The target is a DUF45 domain-containing protein from Thermoprotei, and the sequence here may be just one domain of it. The site is mostly helical, mixing greasy side chains with charged ones.

Target sequence: MRDRSLESFKEVIKKILDAYRLQLGVDEDVKIKIRRYRTRAAFSNIKTKTIYINKELLDLGEETLKYLILHELIHIKLNTKYHNGEFHSILSRFISPEEITIIRRNISERLLKIKS

The binder is a 125-residue nanobody, numbered sequentially along its chain rather than by an antibody scheme.

Starting binder: DVQLVESGGGLVNPGGSLRLSCAASGRTFDVLDMGWFRQAPGKEREFVVAIGLLGTTYDAVSLEGRFTISRDNAKNTVYLQINSLRPEDTAVYYCASGLLLRGSRYRVAGGYNYWGQGTLVTVSS

Predicted complex (target, then binder):
């Protein structure tokens, strides 16, 4: 994944976001910001409808990128930071628990490496 | 609403190579995951290869790496390079696209939403 530019990732991320927005019925604009973080994979500001993605995770593969965008968009859709039953119900329509486990392990391993 | 048109099929000799193309048109092309399947007469449709949005590829292990997928987003086109052709590769080859496919779903026909009409590859025996 080396040599893929940040601009190339931004273009793909916008398309992924818009596809998930369509499937979830999220009509309002949602902003994407890509920043470096030491301890966080992604997060959202529900009030400003902004999703923040850790730049250090972009090269972990397509499954990780899709997961991060989807995960944060569900928080915006449900207007809550909690991982309640509805959150998990929506998420499971798109990605299996086994796949999530693998993705989260890869994220954790990368974040530990960044801290060192 | 995505339309897929395959081309490049034909009659080839064993050991030869062939490159198939799949031209896609539609609204969300840049977020489409793409795959190739094939179906020999009297057999079930079989997964061949797939490629994701960032270029990650997924191969059928039984095909031993003889099939290579690539994509050109500027041309809205996906390619299938078939090398070391064998008579058992004779089949109709189908291009397929899916929206936001996940891991194991790349390898299953049910994961794909749009299908081309297919292009026939015949390897002489």
């Amino acid at each position: 994944m080396r040599d893929r530019s940040l601009e190339s990732f931004k273009e793909v991320i916008k398309k992924i976001l818009d596809a998930y927005r369509l499937q979830l019925g999220v009509d309002e604009d949602v902003k994407i910001k890509i920043r470096r973080y030491r301890t966080r994979a992604a997060f959202s500001n529900i009030k400003t409808k902004t999703i923040y993605i850790n730049k250090e995770l972009l090269d972990l593969g397509e499954e990780t990128l899709k997961y991060l965008i989807l995960h944060e968009l569900i928080h915006i859709k449900l207007n809550t930071k909690y991982h309640n039953g509805e959150f998990h119900s929506i998420l499971s329509r798109f990605i299996s628990p086994e796949e999530i486990t693998i993705i989260r392990r890869n994220i954790s391993e990368r974040l530990l490496k960044i801290k060192s | 609403d995505v339309q897929l048109v395959e081309s490049g099929g034909g009659l080839v000799n064993p050991g030869g190579s062939l490159r198939l193309s799949c031209a896609a048109s539609g609204r969300t092309f840049d977020v489409l995951d793409m795959g190739w399947f094939r179906q020999a007469p009297g057999k079930e449709r079989e997964f061949v290869v797939a490629i994701g949005l960032l270029g990650t590829t997924y191969d059928a292990v039984s095909l031993e790496g003889r099939f290579t997928i690539s994509r050109d987003n500027a041309k809205n086109t996906v390619y299938l390079q078939i090398n070391s052709l064998r008579p058992e590769d004779t089949a109709v080859y189908y291009c397929a696209s899916g929206l936001l496919l996940r891991g194991s779903r790349y390898r299953v026909a049910g994961g794909y939403n749009y299908w081309g009409q297919g292009t026939l590859v015949t390897v002489s025996s």

Every structure and binding effect below is computed, not measured.

## Design 1: Gly52Ser

Gly52, in the binder's CDR2 loop, only grazes the target's Glu62. Basically, Gly52Ser pushes predicted binding upward, and this becomes the running best. The serine hydrogen-bonds to Glu62, and the binder shifts, trading several contacts elsewhere. A small hydroxyl partner for that carboxylate probably explains the gain.

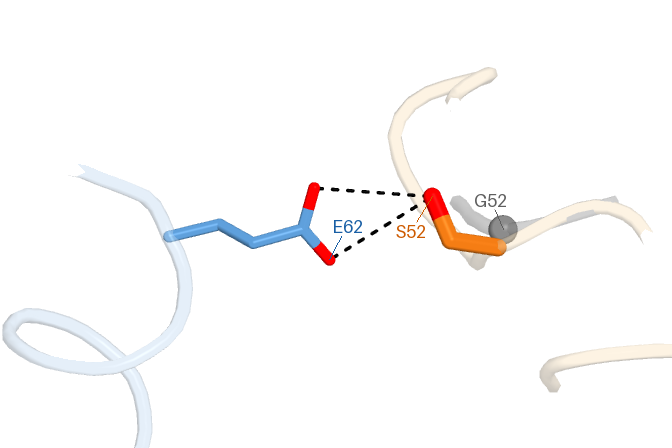
Gly52Ser beside target Glu62, with the old binder laid onto the new pose, the old residue gray, the new one orange and the target blue. In every panel, a dashed line is a polar contact in that particular model; the text counts only contacts that most of the models share.

## Design 2: Val108Gly

Val108, in CDR3, has no lasting contact with the target. After Val108Gly, the binder is predicted to hold on about as tightly as the running best does, so the change is set aside. Glycine makes no steady contact either, and losing the binder's Val31 contact with target Ala19 seems to cost little.

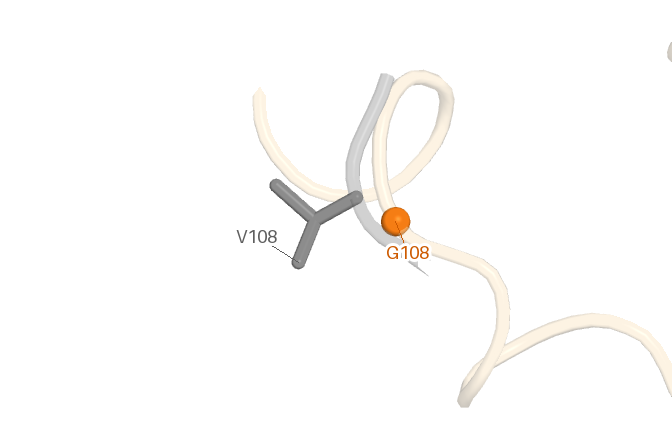
Val108Gly, with no target residue close enough to draw.

## Design 3: Asp30Arg + Leu54Phe + Arg102Leu + Val108Gly

Asp30 in CDR1 and Val108 make no steady target contact. Leu54 in CDR2 rests on the target's Val12 and Glu62, while Arg102 in CDR3 lies against its Glu99 and salt-bridges to its Glu63. Predicted engagement of the target intensifies greatly, and all four changes join the running best.

The pose shifts. Phe54 adds the target's Lys15 and Ile16 to its contacts, and Leu102 settles against Glu63, Lys66, Phe94 and Ile95. Arg30 just brushes target Leu22, Gly108 stays clear, and binder Tyr58 gains a hydrogen bond to target Glu63. Better hydrophobic packing is a plausible reason, though no single change can take the credit.

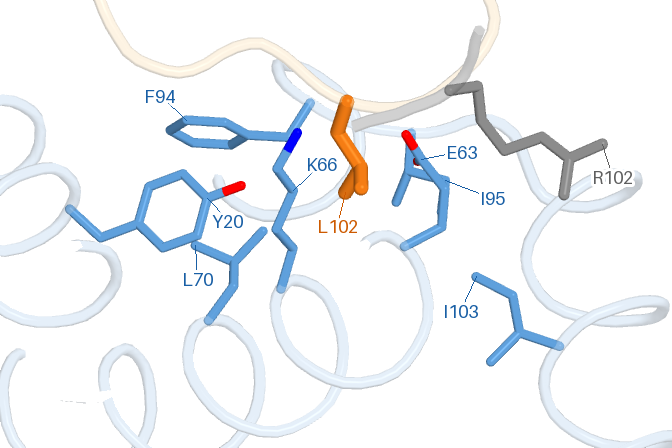
Arg102Leu among the target's Tyr20, Glu63, Lys66, Leu70, Phe94, Ile95 and Ile103.

## Design 4: Leu101Tyr

Leu101, in CDR3, hydrogen-bonds through its backbone to the target's Lys66. Basically, Leu101Tyr pushes predicted binding far downward. The tyrosine leans on target Arg93 and Phe94, but the Lys66 bond disappears and neighboring contacts rearrange. Accommodating the ring probably pulls the loop out of position.

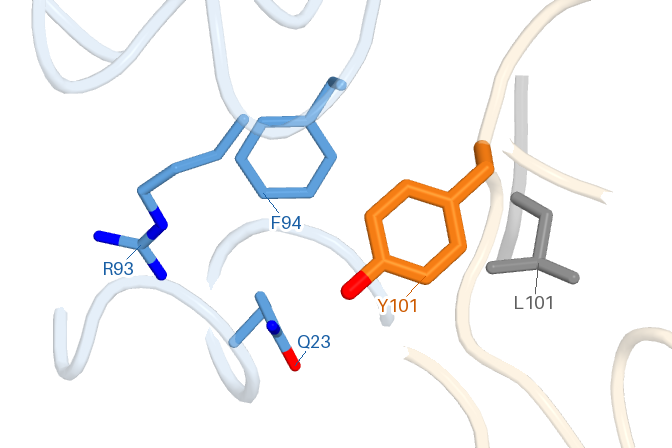
Leu101Tyr with target Gln23, Arg93 and Phe94.

## Design 5: Leu99Phe

Leu99, also in CDR3, sits against the target's Leu22 and Gln23. After Leu99Phe, the modelled binder holds on much more loosely than the running best does. Phenylalanine touches Gln23 and bonds to it through its backbone, but loses Leu22, and binder Leu100 gives up its own backbone bond to Gln23. The ring may be too bulky here.

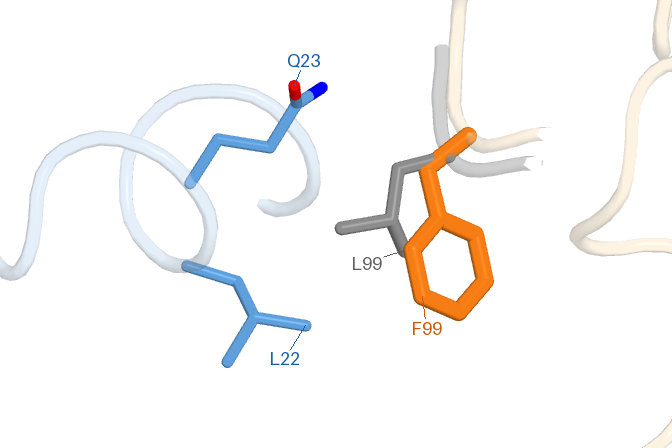
Leu99Phe next to target Leu22 and Gln23.

## Design 6: Leu99Tyr

The same leucine, lying on target Leu22 and Gln23, now becomes tyrosine. Computed engagement of the target wanes sharply. Tyrosine keeps both contacts, yet the bond from binder Leu100 to Gln23 vanishes again. Both aromatic rings seem to disturb the adjoining backbone.

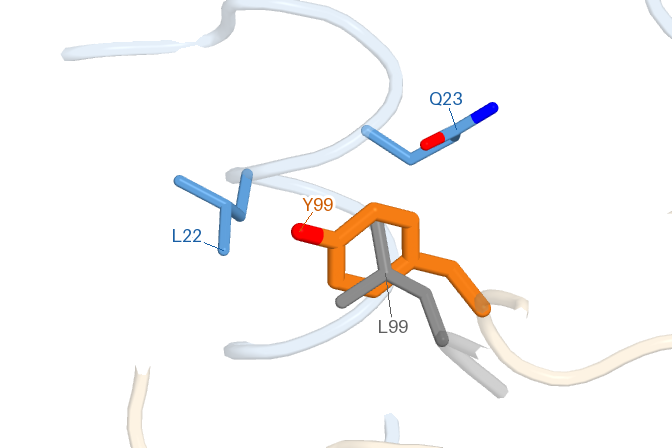
Leu99Tyr next to target Leu22 and Gln23.

## Design 7: Ser52Asp + Tyr58Leu + Leu100Lys + Leu102Phe

In CDR2, Ser52 and Tyr58 hydrogen-bond to the target's Glu62 and Glu63, respectively. Leu100 nestles among target Ile16, Ala19, Tyr20 and Lys66, and Leu102 meets target Glu63, Lys66, Phe94 and Ile95. Together, these changes push predicted binding steeply downward.

No reliable pose emerges, so there are no new contacts to read. An aspartate near Glu62 and a lysine in a greasy patch both look unfavorable, but the four effects cannot be separated.

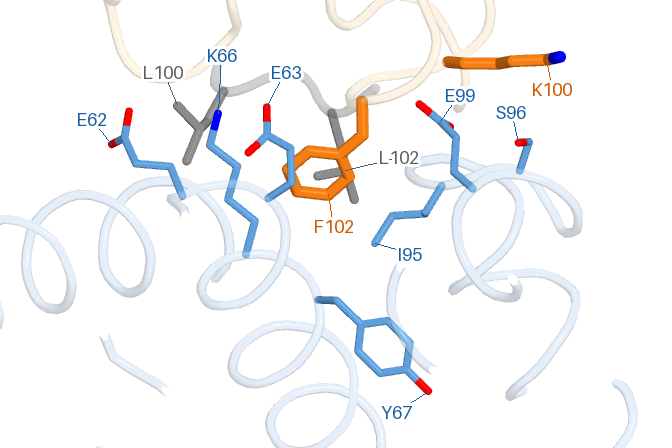
Leu102Phe and Leu100Lys with target Glu62, Glu63, Lys66, Tyr67, Ile95, Ser96 and Glu99.

## Design 8: Leu32Phe

Leu32, in CDR1, lightly touches the target's Ala19. After Leu32Phe, the binder is expected to hold on more loosely than the running best does. Phenylalanine finds no steady partner, and so small a difference in contacts does little to explain the drop.

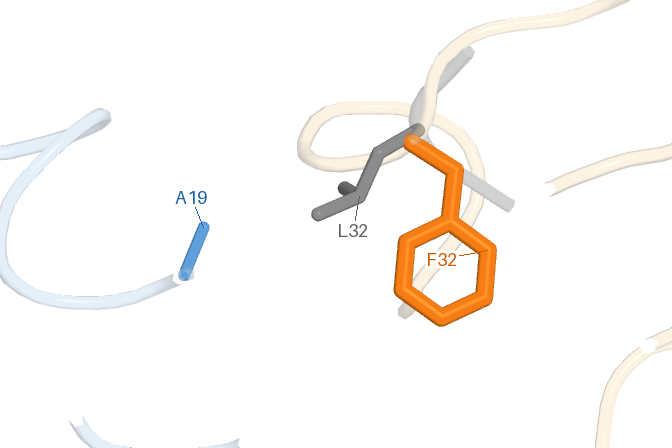
Leu32Phe near target Ala19.

## Design 9: Tyr106Arg

Tyr106, in CDR3, hydrogen-bonds to the target's Lys66. Engagement by the Tyr106Arg variant is predicted to fall off heavily. Arginine forms a salt bridge with target Glu63 but also brings positive charge close to Lys66. The binder loses its bonds from Tyr58 to Glu63 and from Leu101 to Lys66. Repulsion and the disrupted network likely outweigh the new ion pair.

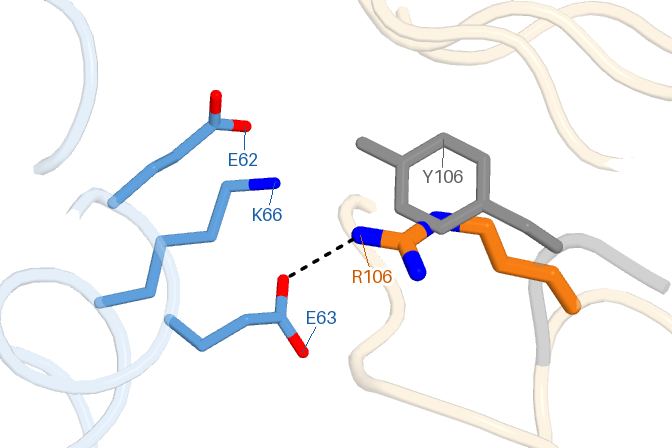
Tyr106Arg with target Glu62, Glu63 and Lys66.

## Design 10: Arg30Asp + Thr56Ser + Gly108Asp + Gly110Gln

Arg30 skims the target's Leu22, and Thr56 in CDR2 hydrogen-bonds to its Glu62. Neither CDR3 glycine has a steady target contact. Basically, this set pushes modelled binding a long way downward.

Ser56 keeps the Glu62 bond, Asp30 grazes target Lys15, and Asp108 and Gln110 stay off the interface. Binder Leu100 loses its bond to target Gln23. Replacing the glycines might alter the loop's shape, but the contacts identify no culprit.

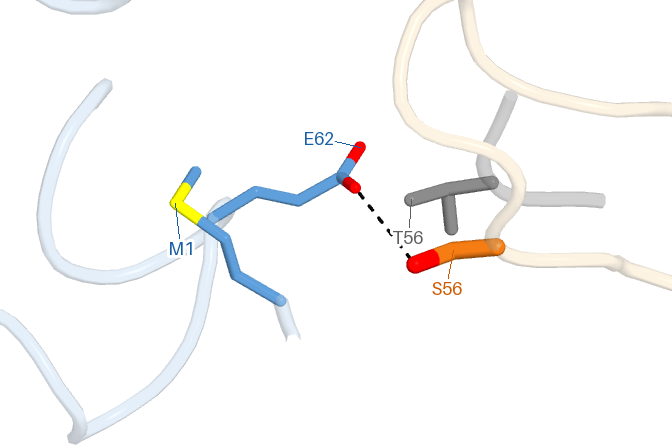
Thr56Ser with target Met1 and Glu62.

## Design 11: Ser52Ile

Ser52 offers its hydroxyl to the target's Glu62. After Ser52Ile, the predicted hold is far looser than that of the running best, and the binder has no convincing pose. Isoleucine cannot make the side-chain hydrogen bond, but neither could the original glycine, so its branched bulk is probably part of the problem.

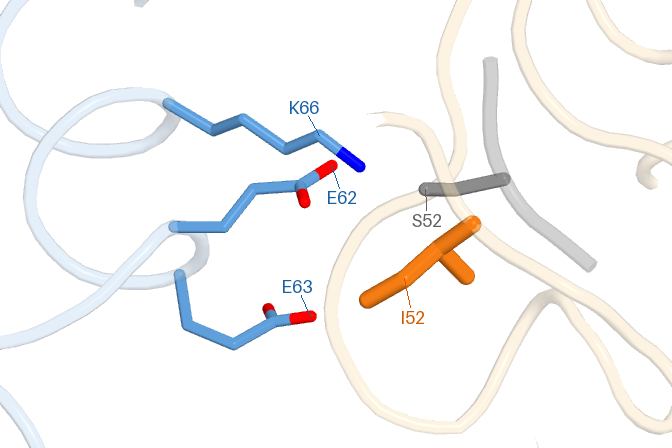
Ser52Ile with target Glu62, Glu63 and Lys66.

## Design 12: Arg105Lys

Arg105, in CDR3, hydrogen-bonds to the backbone of the target's Ser92 and Arg93 and rests on its Phe94. Predicted engagement by the Arg105Lys variant wanes. Lysine keeps the charge and the Phe94 contact but makes neither bond, suggesting that arginine's reach and multiple hydrogen-bond donors matter here.

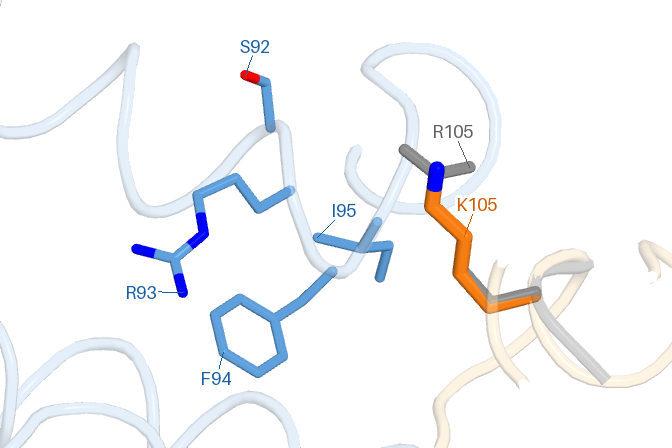
Arg105Lys with target Ser92, Arg93, Phe94 and Ile95.

## Design 13: Leu102Trp

Leu102 fits among the target's Glu63, Lys66, Phe94 and Ile95. Basically, Leu102Trp pushes computed binding sharply downward. Of those partners, tryptophan keeps only Glu63, reaching instead to target Ile103 and hydrogen-bonding to target Glu99. Binder Phe54, Tyr58 and Leu100 all lose contacts too. The indole is probably too large for the space leucine fills.

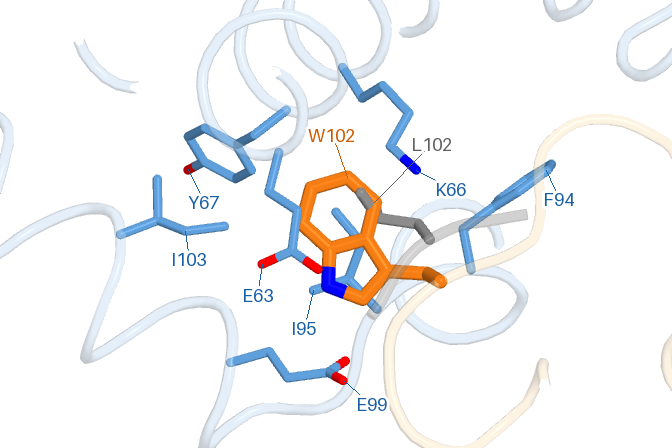
Leu102Trp with target Glu63, Lys66, Tyr67, Phe94, Ile95, Glu99 and Ile103.

## Design 14: Ser104Ala

Ser104, in CDR3, hydrogen-bonds to the target's Glu99 through both backbone and side chain. After Ser104Ala, the modelled binder grips more loosely than the running best does. The backbone bond survives, but the hydroxyl's is gone, as is the one from binder Leu100 to target Gln23. The hydroxyl likely helps anchor the loop.

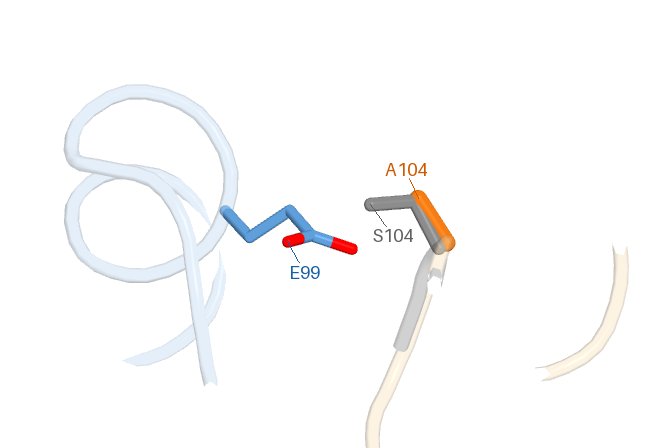
Ser104Ala beside target Glu99.

## Design 15: Tyr58Leu

Tyr58, which hydrogen-bonds to the target's Glu63, is now changed on its own. Predicted engagement wanes dramatically, and no dependable pose is found. Leucine lacks both the reach and the hydroxyl, which probably explains the loss. This change alone could account for the result of design 7, leaving its other three changes unresolved.

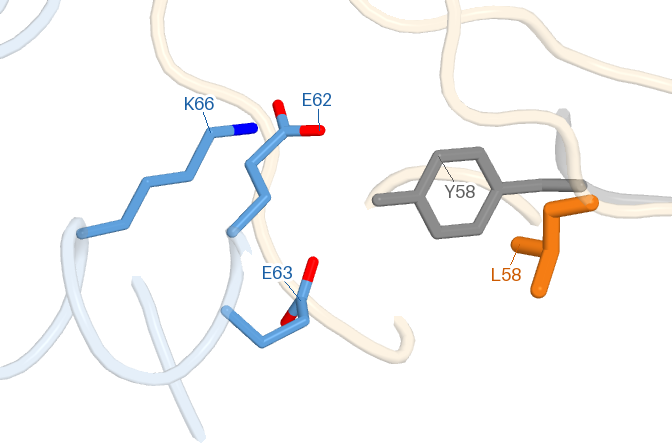
Tyr58Leu with target Glu62, Glu63 and Lys66.

## Design 16: Phe29Ser

Phe29, in CDR1, makes no steady contact with the target. Basically, Phe29Ser pushes predicted binding upward, and it becomes the running best. Serine stays off the target too, so the contacts do not explain the gain. An indirect effect on the loop's shape is possible.

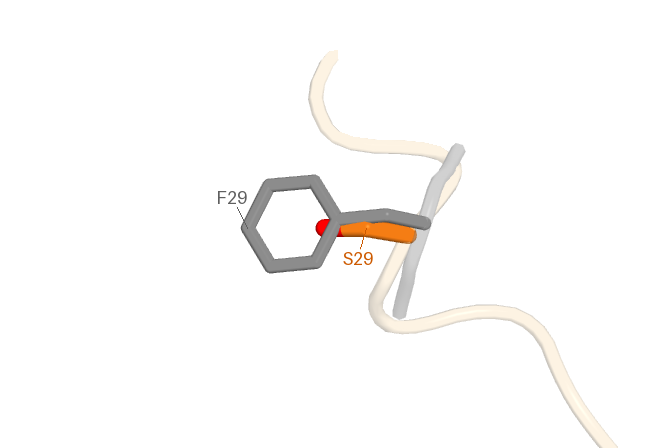
Phe29Ser, with no target residue near enough to draw.

## What this target wants

The best design overall is design 16, carrying Phe29Ser + Asp30Arg + Gly52Ser + Leu54Phe + Arg102Leu + Val108Gly. It is predicted to bind far better than the starting nanobody, with a confidently modelled interface.

Final binder: DVQLVESGGGLVNPGGSLRLSCAASGRTSRVLDMGWFRQAPGKEREFVVAISLFGTTYDAVSLEGRFTISRDNAKNTVYLQINSLRPEDTAVYYCASGLLLLGSRYRGAGGYNYWGQGTLVTVSS

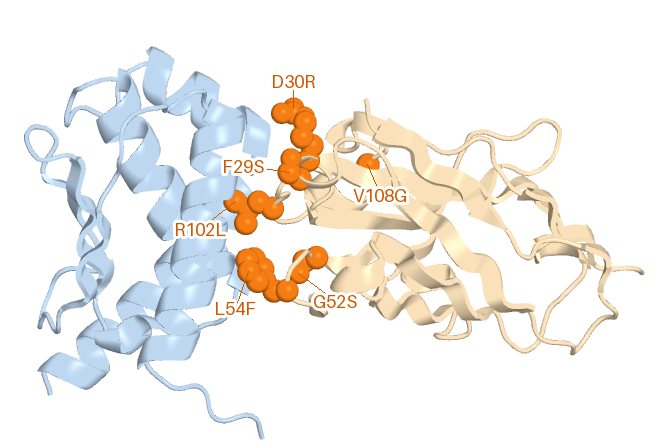
The whole final complex, with the target pale blue, the binder pale orange and side chains that differ from the start as orange spheres.

The predictions favor hydrophobic side chains of the right size. The binder's Phe54 and Leu100 cover the target helix around Ile16, and its Leu102 meets target Phe94 and Ile95, although the individual contributions of Phe54 and Leu100 were never isolated. Leucine is preferred over the aromatic replacements tried singly at binder positions 32, 99, 101 and 102.

Around that packing, the predictions favor well-placed hydrogen bonds. The binder's Ser52 and Thr56 serve target Glu62, Tyr58 serves Glu63, Ser104 serves Glu99, and Tyr106 serves Lys66, while Arg105 reaches the target backbone at Ser92 and Arg93. In the binder, they argue against bulk at position 52, positive charge at 106, stripping away these hydroxyls, and disturbing the CDR3 backbone bonds to the target's Gln23 and Lys66.